Researcher: The target is the YjbR protein from Actinomycetes: MATSAHVRTIALGLPETEERTTWNQPTFRVQGKIFCWLTEDGAAAGVKVNKAERTELIAADPEKFFHTEHDTRYNVVQIRLDRIDQDELAELVRDAWQATAPARLRSSLEQ

The starting antibody Fv, numbered sequentially along each chain, is: VH: EVQLLESGGGLVQPGGSLRLSCAASGLTLSSSPMTWVRQAPGKGLEWVSGISVSGGNTYYADSVKGRFTISRDNSKNTLYLQMNSLRAEDTAVYYCAKLGFLDFAAIYWGQGTLVTVSS VL: DIQMTQSPSSLSASVGDRVTITCRSSQGIYDYLAWYQQKPEKAPQSLIYAADKLNSGVPSRFSGSGSGTDFTLTISNLQPEDFATYYCQQLADTPGTFGGGTKVEIK

Backbone model:
């Protein structure tokens, strides 16, 4: 299944993406905006998703996807990394980047 | 409803110790970083200490490092601040706060507990 | 440590006024900036997180803006309950440094 190292490889492979650790929590940012992060223990990652998609993901697979009560002010879902394969993880991380990146960067990725 | 309640403040002599507690009701602390912030009489807010979600990482202002210890017991839904070698300049109202998971800004504040360090 | 320079330290205003409070950080902090309101003898209350996002229940006359090093809290149509002290705080790094505060007083 996936690991925190896979998250790093996927995220940092995206255009103009940097890792910045804040309060010992690794975050991945495009133009300073967070789209992905790792939990401190590396067992989970979070990604930006809209709230409707979050609901669908959790309903489809609650052993893989979850959110906490404190995530309610964020458009995010958390992923248990030992329950997801690398291809699905990559798709979610890339989608989060696309939802966050400015239009000019999204165009360059398509090319 | 939702409440953070600090306790354990009081009058103590220089060199003494106190242990502050911050108990939560109506909300769960185990998914959030937490902080202690203090305010000396007539002064502004001063960051004191922070603790990660798991409790595995702790952070301190230089003015308290080595003397104060932040900890959490997630099974009791409680945050602690052990204060040793207290000094007159530690006199303040101490607030606990529950932080946002990604922005680390305080969402909920406690009501504060007064610590007075005086001969 | 990241220094936060908050200005002005105090201001006088009338109900209905627009007031502006600024914070400047000594280094880039992205959008890791919060604003709090504190009334005398009360705990602080959270207004703005992530530089420009309103906490739940905060009136829309409050707004935040800025990124990087320069940040602004604006109160449009000032109300009697808005006379208080306001603090910014950076959350990009520890210690999570506060500005010196801005006391908003009735003119």
């Amino acid at each position: 299944m996936a690991t925190s190292a896979h998250v790093r490889t996927i995220a940092l492979g995206l255009p103009e993406t940097e890792e910045r650790t804040t309060w010992n929590q690794p975050t991945f940012r495009v133009q300073g905006k967070i789209f992905c992060w790792l939990t401190e223990d590396g067992a989970a990652a979070g990604v930006k998703v809209n709230k409707a998609e979050r609901t669908e993901l959790i309903a489809a697979d609650p052993e893989k996807f979850f959110h906490t009560e404190h995530d309610t002010r964020y458009n995010v879902v958390q992923i248990r990394l030992d329950r997801i394969d690398q291809d699905e993880l990559a798709e979610l991380v890339r989608d989060a980047w696309q939802a966050t990146a400015p239009a000019r960067l999204r165009s360059s990725l398509e090319q | 409803e939702v409440q953070l309640l600090e306790s354990g403040g009081g009058l103590v002599q220089p060199g003494g110790s106190l242990r502050l507690s911050c108990a939560a009701s109506g909300l769960t602390l185990s998914s959030s970083p937490m902080t202690w912030v203090r305010q000396a009489p007539g002064k502004g807010l001063e960051w004191v200490s922070g603790i990660s979600v798991s409790g595995g990482n702790t952070y301190y202002a230089d003015s308290v490092k080595g003397r104060f210890t932040i900890s959490r017991d997630n099974s009791k839904n409680t945050l602690y601040l052990q204060m040793n070698s207290l000094r007159a300049e530690d006199t303040a109202v101490y607030y606990c706060a529950k932080l946002g998971f990604l922005d680390f800004a305080a969402i909920y504040w406690g009501q504060g507990t007064l610590v007075t360090v005086s001969s | 440590d990241i220094q936060m320079t908050q200005s002005p330290s105090s201001l006088s205003a009338s109900v209905g006024d627009r007031v502006t409070i600024t914070c400047r950080s000594s280094q880039g902090i992205y959008d890791y900036l919060a604003w709090y309101q504190q009334k005398p003898e009360k705990a602080p209350q959270s207004l703005i997180y992530a530089a420009d996002k309103l906490n739940s229940g905060v009136p829309s006359r409050f707004s935040g803006s800025g990124s990087g090093t320069d940040f602004t809290l604006t109160i449009s149509n000032l109300q009697p309950e808005d006379f208080a002290t306001y603090y910014c705080q950076q959350l990009a790094d520890t210690p999570g440094t506060f500005g010196g505060g801005t006391k908003v007083e009735i003119k």

All structures and binding outcomes here are computed predictions, not experimental measurements.

What happens with VH Leu102 to Glu?

Modeller: It scores far below the starting design. The leucine in CDR-H3 rests against the target's Trp37 and Tyr74, and with glutamate no reliable pose emerges. This aromatic patch probably resists a buried charge.

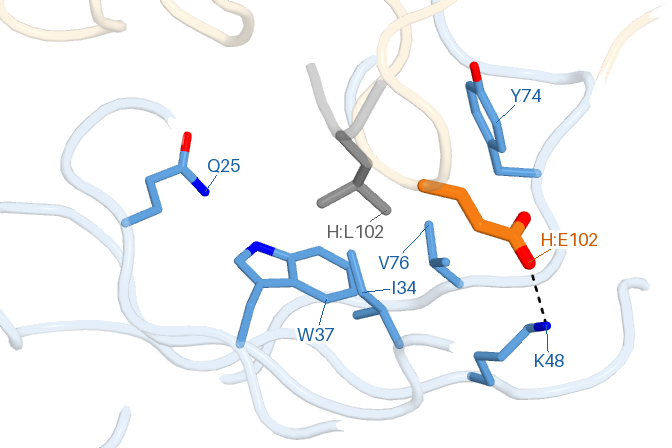
VH Leu102 to Glu near target Trp37 and Tyr74, with the old side chain gray, the new one orange and target residues blue. Only one of the repeated predictions is pictured each time, with dashes for its possible hydrogen bonds; a bond that most other predictions lack is treated as absent in the text.

Researcher: And next door, VH Asp103 to Ile?

Modeller: That is a far poorer predicted binder. Aspartate forms a salt bridge with target Arg73 and a hydrogen bond with Tyr74. Isoleucine's side chain can make neither, and the pose becomes uncertain.

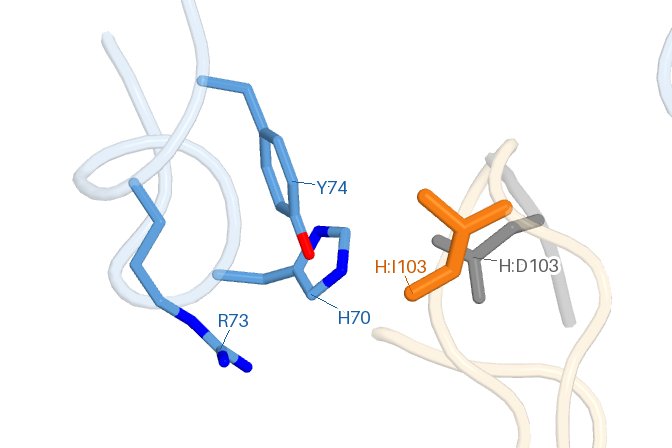
VH Asp103 to Ile, with target Arg73 and Tyr74.

Researcher: What about VH Leu102 to Trp, VL Asn55 to Gln and VL Ala92 to Val together?

Modeller: The combination is expected to be a weaker binder. Tryptophan extends the packing to target Ile34 and Val76, and valine meets target Arg20, but glutamine loses asparagine's hydrogen bond to target Arg73. No single change can be blamed.

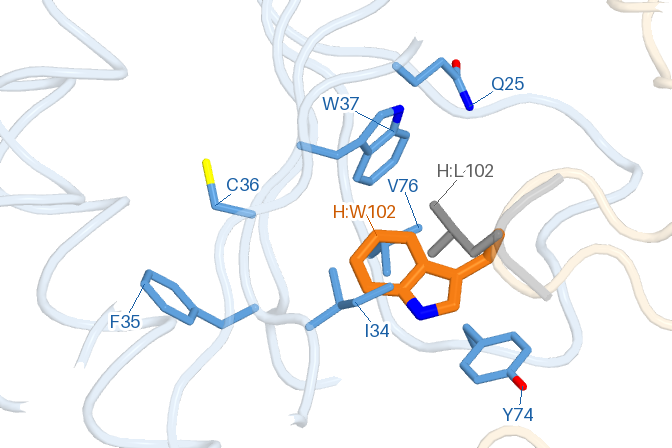
VH Leu102 to Trp among target Ile34, Trp37, Tyr74 and Val76.

Researcher: Next, VH Asn57 to Arg, Lys98 to Arg and Asp103 to Leu?

Modeller: This scores below the start. VH Arg98 gains a salt bridge to target Glu69, but VH Arg57 drops the hydrogen bonds to target Asn24 and Glu40. Leucine lies against target Thr22 and Trp23, giving up the Arg73 salt bridge. The lost polar contacts may outweigh the gains.

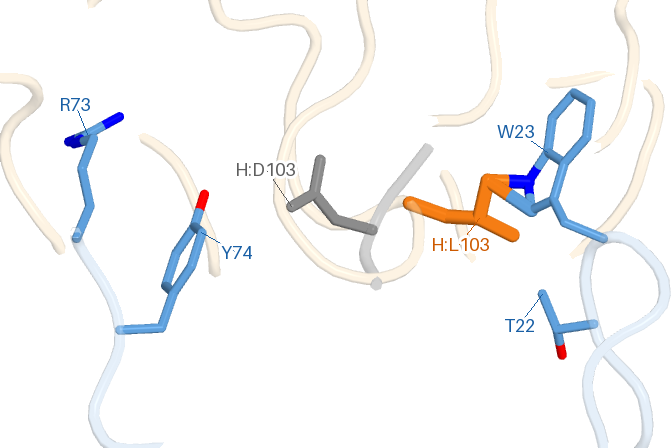
VH Asp103 to Leu, with target Thr22, Trp23, Arg73 and Tyr74.

Researcher: How does VL Asn55 to Asp fare?

Modeller: It is expected to be a much stronger binder and becomes the current lead. In CDR-L2, a hydrogen bond to target Arg73 turns into a salt bridge. Aspartate adds a complementary charge with almost no change in size, which likely explains the gain.

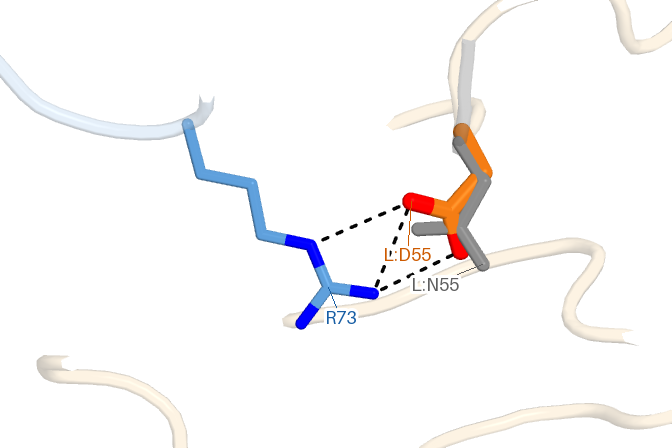
VL Asn55 to Asp beside target Arg73, with the old binder overlaid on the new pose.

Researcher: On that design, what does VL Tyr32 to Ser do?

Modeller: It scores level with the current lead and is not kept. The CDR-L1 tyrosine touches target Gly32 and hydrogen-bonds to its backbone. Serine bonds to target Arg20 instead, perhaps an even trade.

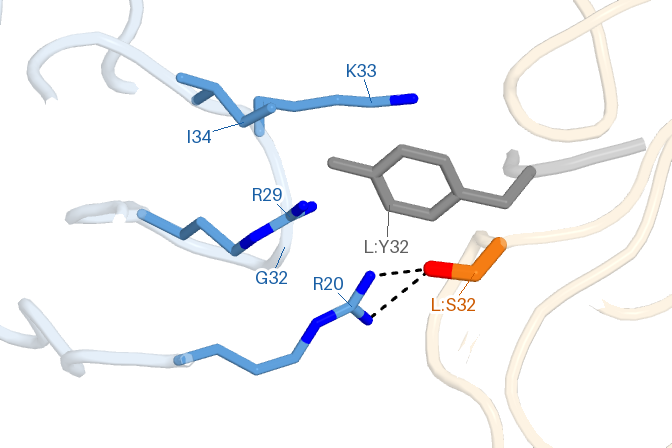
VL Tyr32 to Ser, with target Arg20, Arg29 and Gly32.

Researcher: Take VH Val53 to Arg, with VL Asp55 to Trp and Asp93 to Lys.

Modeller: The result is a much poorer predicted binder, with no dependable pose. Valine's backbone bonds to target Glu40, while the aspartates pair with target Arg73 and Arg20. Removing both acids and adding positive charge plausibly suits those arginines badly.

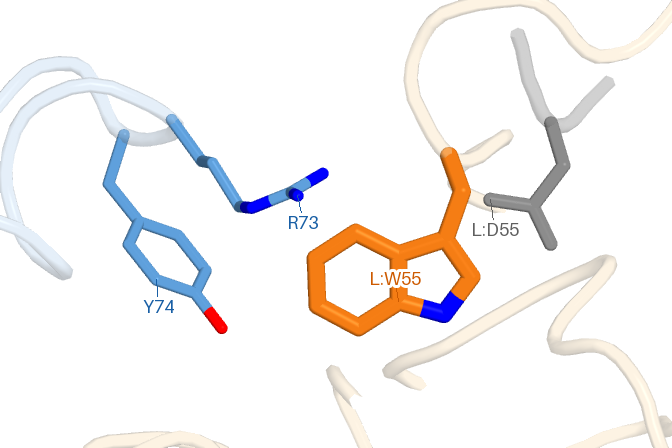
VL Asp55 to Trp, with target Arg73 and Tyr74.

Researcher: What about VH Gly50 to Trp?

Modeller: Predicted binding is about unchanged, so glycine stays. It only grazes target Trp23, whereas tryptophan packs against it. However, VH Pro33 and Thr35 lose their contact with that ring, so the new packing may simply replace the old.

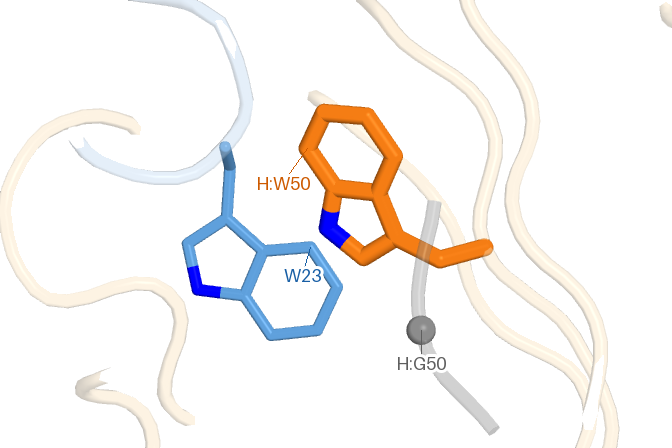
VH Gly50 to Trp beside target Trp23.

Researcher: And VH Leu99 to Phe, Gly100 to Pro and Ala106 to Gln?

Modeller: Together they score far below the current lead. Phenylalanine loses leucine's contact with target Trp23, and glutamine loses alanine's backbone hydrogen bond to target Arg73. Proline, like glycine, hardly reaches the target. These changes may reshape CDR-H3, though their effects cannot be separated.

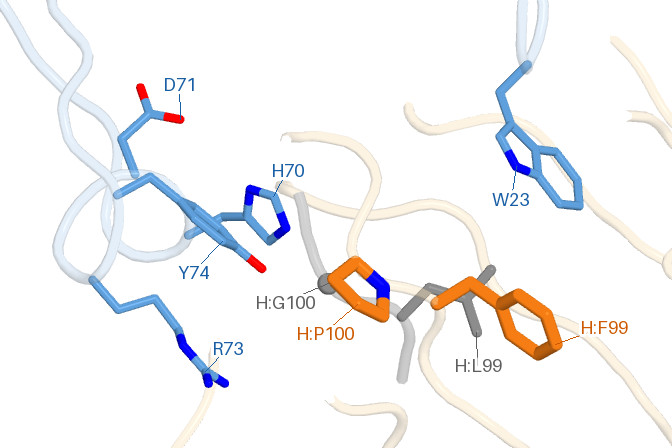
VH Leu99 to Phe and Gly100 to Pro, with target Trp23, His70, Asp71 and Arg73.

Researcher: Does VH Ile107 to Leu make a difference?

Modeller: It is an equally good predicted binder, and the current lead stands. Both similarly sized side chains sit against target Asp71 and Arg73, so the branching seems unimportant.

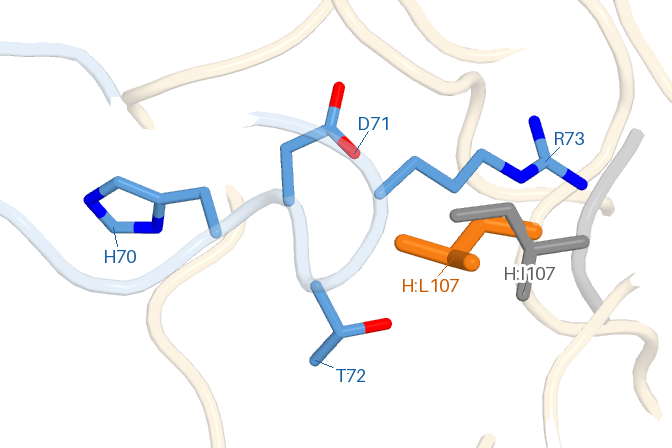
VH Ile107 to Leu, with target Asp71 and Arg73.

Researcher: What comes of VH Pro33 to Asp?

Modeller: That is expected to be a far weaker binder. The CDR-H1 proline packs against target Trp23, while aspartate merely brushes target His70. The pose shifts and VH Thr35 also leaves that tryptophan, suggesting this spot needs nonpolar contact.

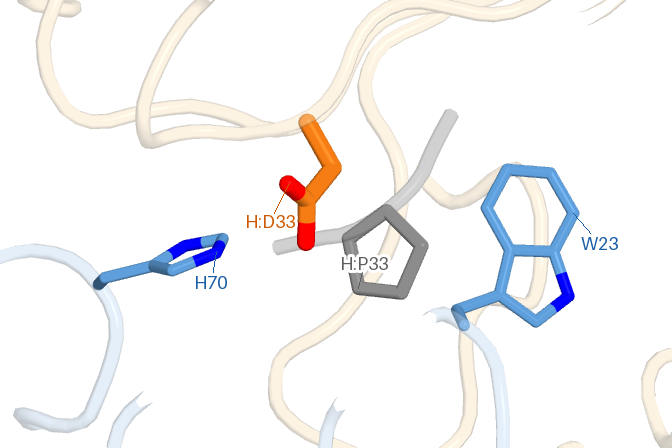
VH Pro33 to Asp, with target Trp23 and His70.

Researcher: How about VL Ala92 to Tyr?

Modeller: It scores above the current lead and replaces it. This CDR-L3 position keeps its backbone hydrogen bond to target Arg20 and now packs against it too, as aromatic rings often do with arginine. VL Tyr32 also regains a hydrogen bond to target Arg29, which may help.

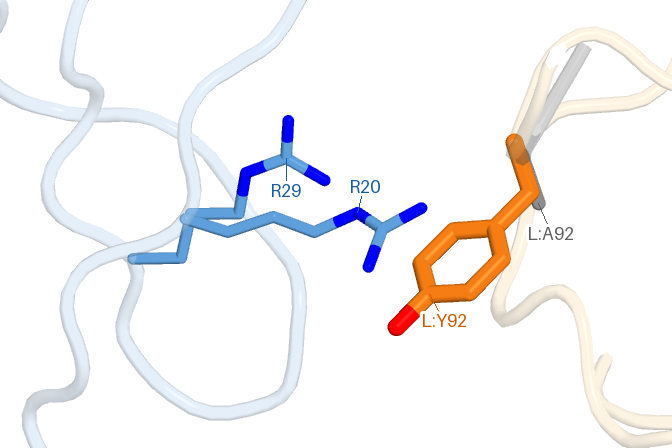
VL Ala92 to Tyr, with target Arg20 and Arg29.

Researcher: From there, VL Tyr32 to Leu?

Modeller: This is a far poorer predicted binder. Leucine loses the hydrogen bonds to target Arg29 and the Gly32 backbone. Serine was tolerated on the earlier lead, so hydrogen bonding may matter more here than bulk.

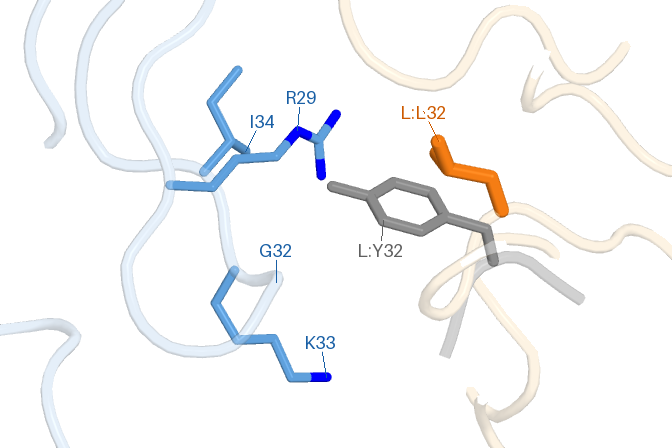
VL Tyr32 to Leu, with target Arg29 and Gly32.

Researcher: Consider VH Leu27 to His, Tyr59 to Trp and Ala105 to Asp.

Modeller: That set scores below the current lead. VH position 27 makes no lasting contact either way, and VH position 59 stays against target Trp23. VH Asp105 gains a salt bridge to target Arg73, but VH Asp103 loses its own and VH Ala106 loses its backbone bond there. The extra acid may compete with established partners.

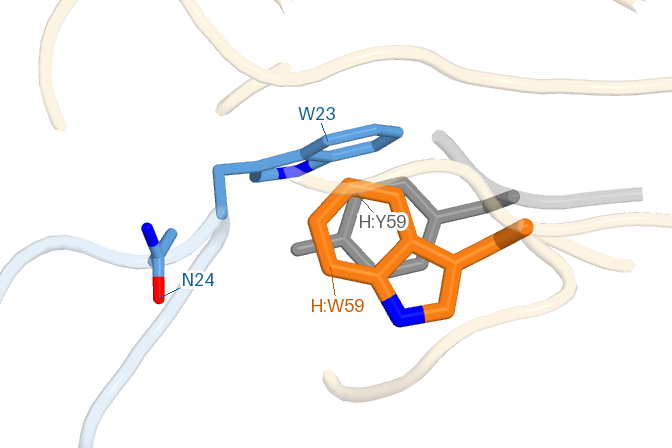
VH Tyr59 to Trp, with target Trp23 and Asn24.

Researcher: What of VH Phe101 to Tyr and Phe104 to Ile, with VL Tyr92 to Val?

Modeller: They give a much poorer predicted binder. VH Tyr101 stays on target Trp37 and bonds to Gln25, but loses the backbone bond to Asp71. Isoleucine gives up packing on target Thr22, Trp23 and Ile34, and valine no longer packs against target Arg20. Which loss matters is unresolved.

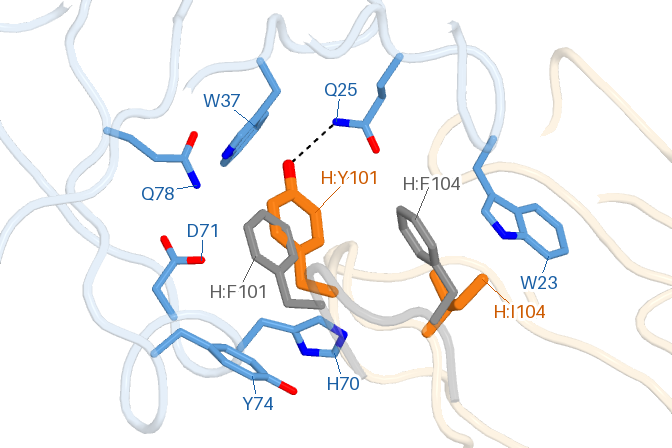
VH Phe101 to Tyr and Phe104 to Ile, with target Trp23, Gln25, Trp37 and Asp71.

Researcher: And VH Ser31 to Asn?

Modeller: It scores about the same as the current lead and is not adopted. Asparagine keeps serine's hydrogen bond to the target's Glu69 backbone and adds contact with Thr68, apparently to little effect.

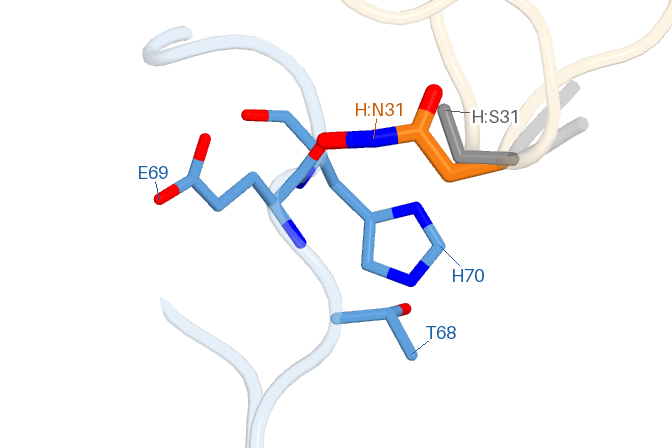
VH Ser31 to Asn, with target Thr68 and Glu69.

Researcher: What if VH Ser31 to Asn comes with VH Asn57 to Ala and Gly100 to Asp?

Modeller: This is expected to be a stronger binder, and all three changes enter the current lead. Where glycine made little contact, aspartate hydrogen-bonds to target Thr72 and the Arg73 backbone and lies against Tyr74. Alanine still touches target Asn24 but loses the hydrogen bond. VH Asn31 bonds to the target's Thr68 backbone, and VH Lys98 gains a salt bridge to target Asp71. The aspartate is a plausible contributor, but no round isolates it.

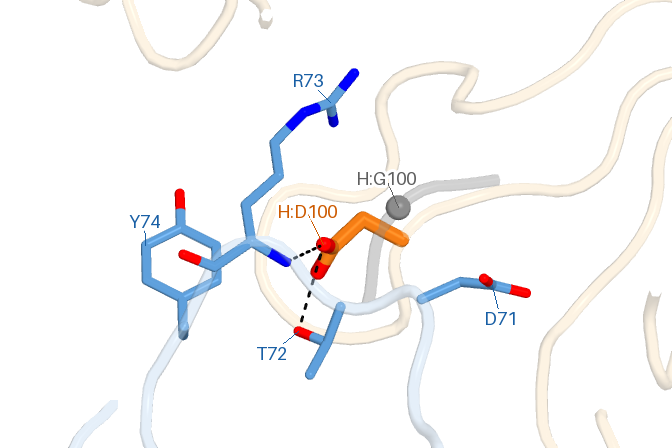
VH Gly100 to Asp, with target Thr72, Arg73 and Tyr74.

Researcher: What does VH Phe104 to Gly do?

Modeller: It is a comparable predicted binder, so phenylalanine stays. Its contacts with target Thr22, Trp23 and Ile34 vanish, but VH Phe101 picks up Thr22 and Trp23, possibly compensating.

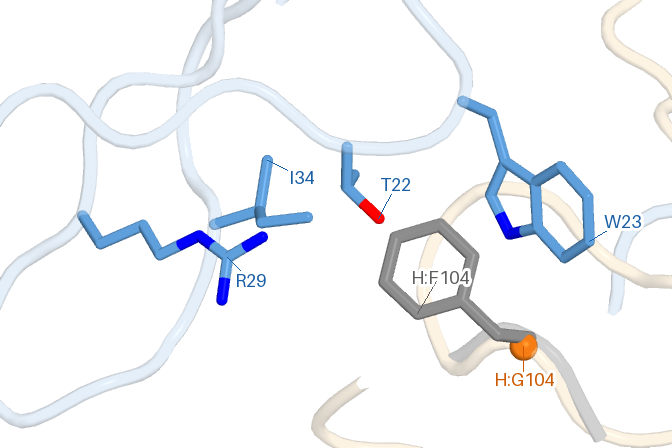
VH Phe104 to Gly, with target Thr22, Trp23 and Ile34.

Researcher: Which design comes out best overall?

Modeller: The one combining VH Ser31 to Asn, Asn57 to Ala and Gly100 to Asp with VL Asn55 to Asp and Ala92 to Tyr. It scores far above the start, with a confidently predicted interface: VH: EVQLLESGGGLVQPGGSLRLSCAASGLTLSNSPMTWVRQAPGKGLEWVSGISVSGGATYYADSVKGRFTISRDNSKNTLYLQMNSLRAEDTAVYYCAKLDFLDFAAIYWGQGTLVTVSS VL: DIQMTQSPSSLSASVGDRVTITCRSSQGIYDYLAWYQQKPEKAPQSLIYAADKLDSGVPSRFSGSGSGTDFTLTISNLQPEDFATYYCQQLYDTPGTFGGGTKVEIK

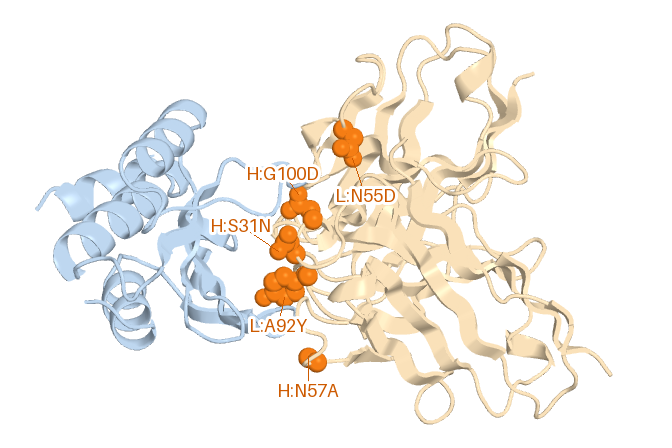
The whole final complex, with the target pale blue, the binder pale orange and side chains that differ from the start as orange spheres.

Researcher: So what does this target want from a binder?

Modeller: The predictions favor acids at VL 55 and VH 103, both pairing with target Arg73, and an aromatic at VL 92 against target Arg20, alongside VL Asp93. They favor nonpolar contact from VH Pro33 and Leu99 on target Trp23, and from VH Phe101 and Leu102 on target Trp37. Hydrogen-bonding side chains suit VL 32 and perhaps VH 100, while VH Ser52 and Ser54 hold target Glu40.

They disfavor acids at VH 33 or 102, aliphatic replacements for VH Asp103, and leucine at VL 32. Extra contacts alone need not help, especially when they displace existing ones.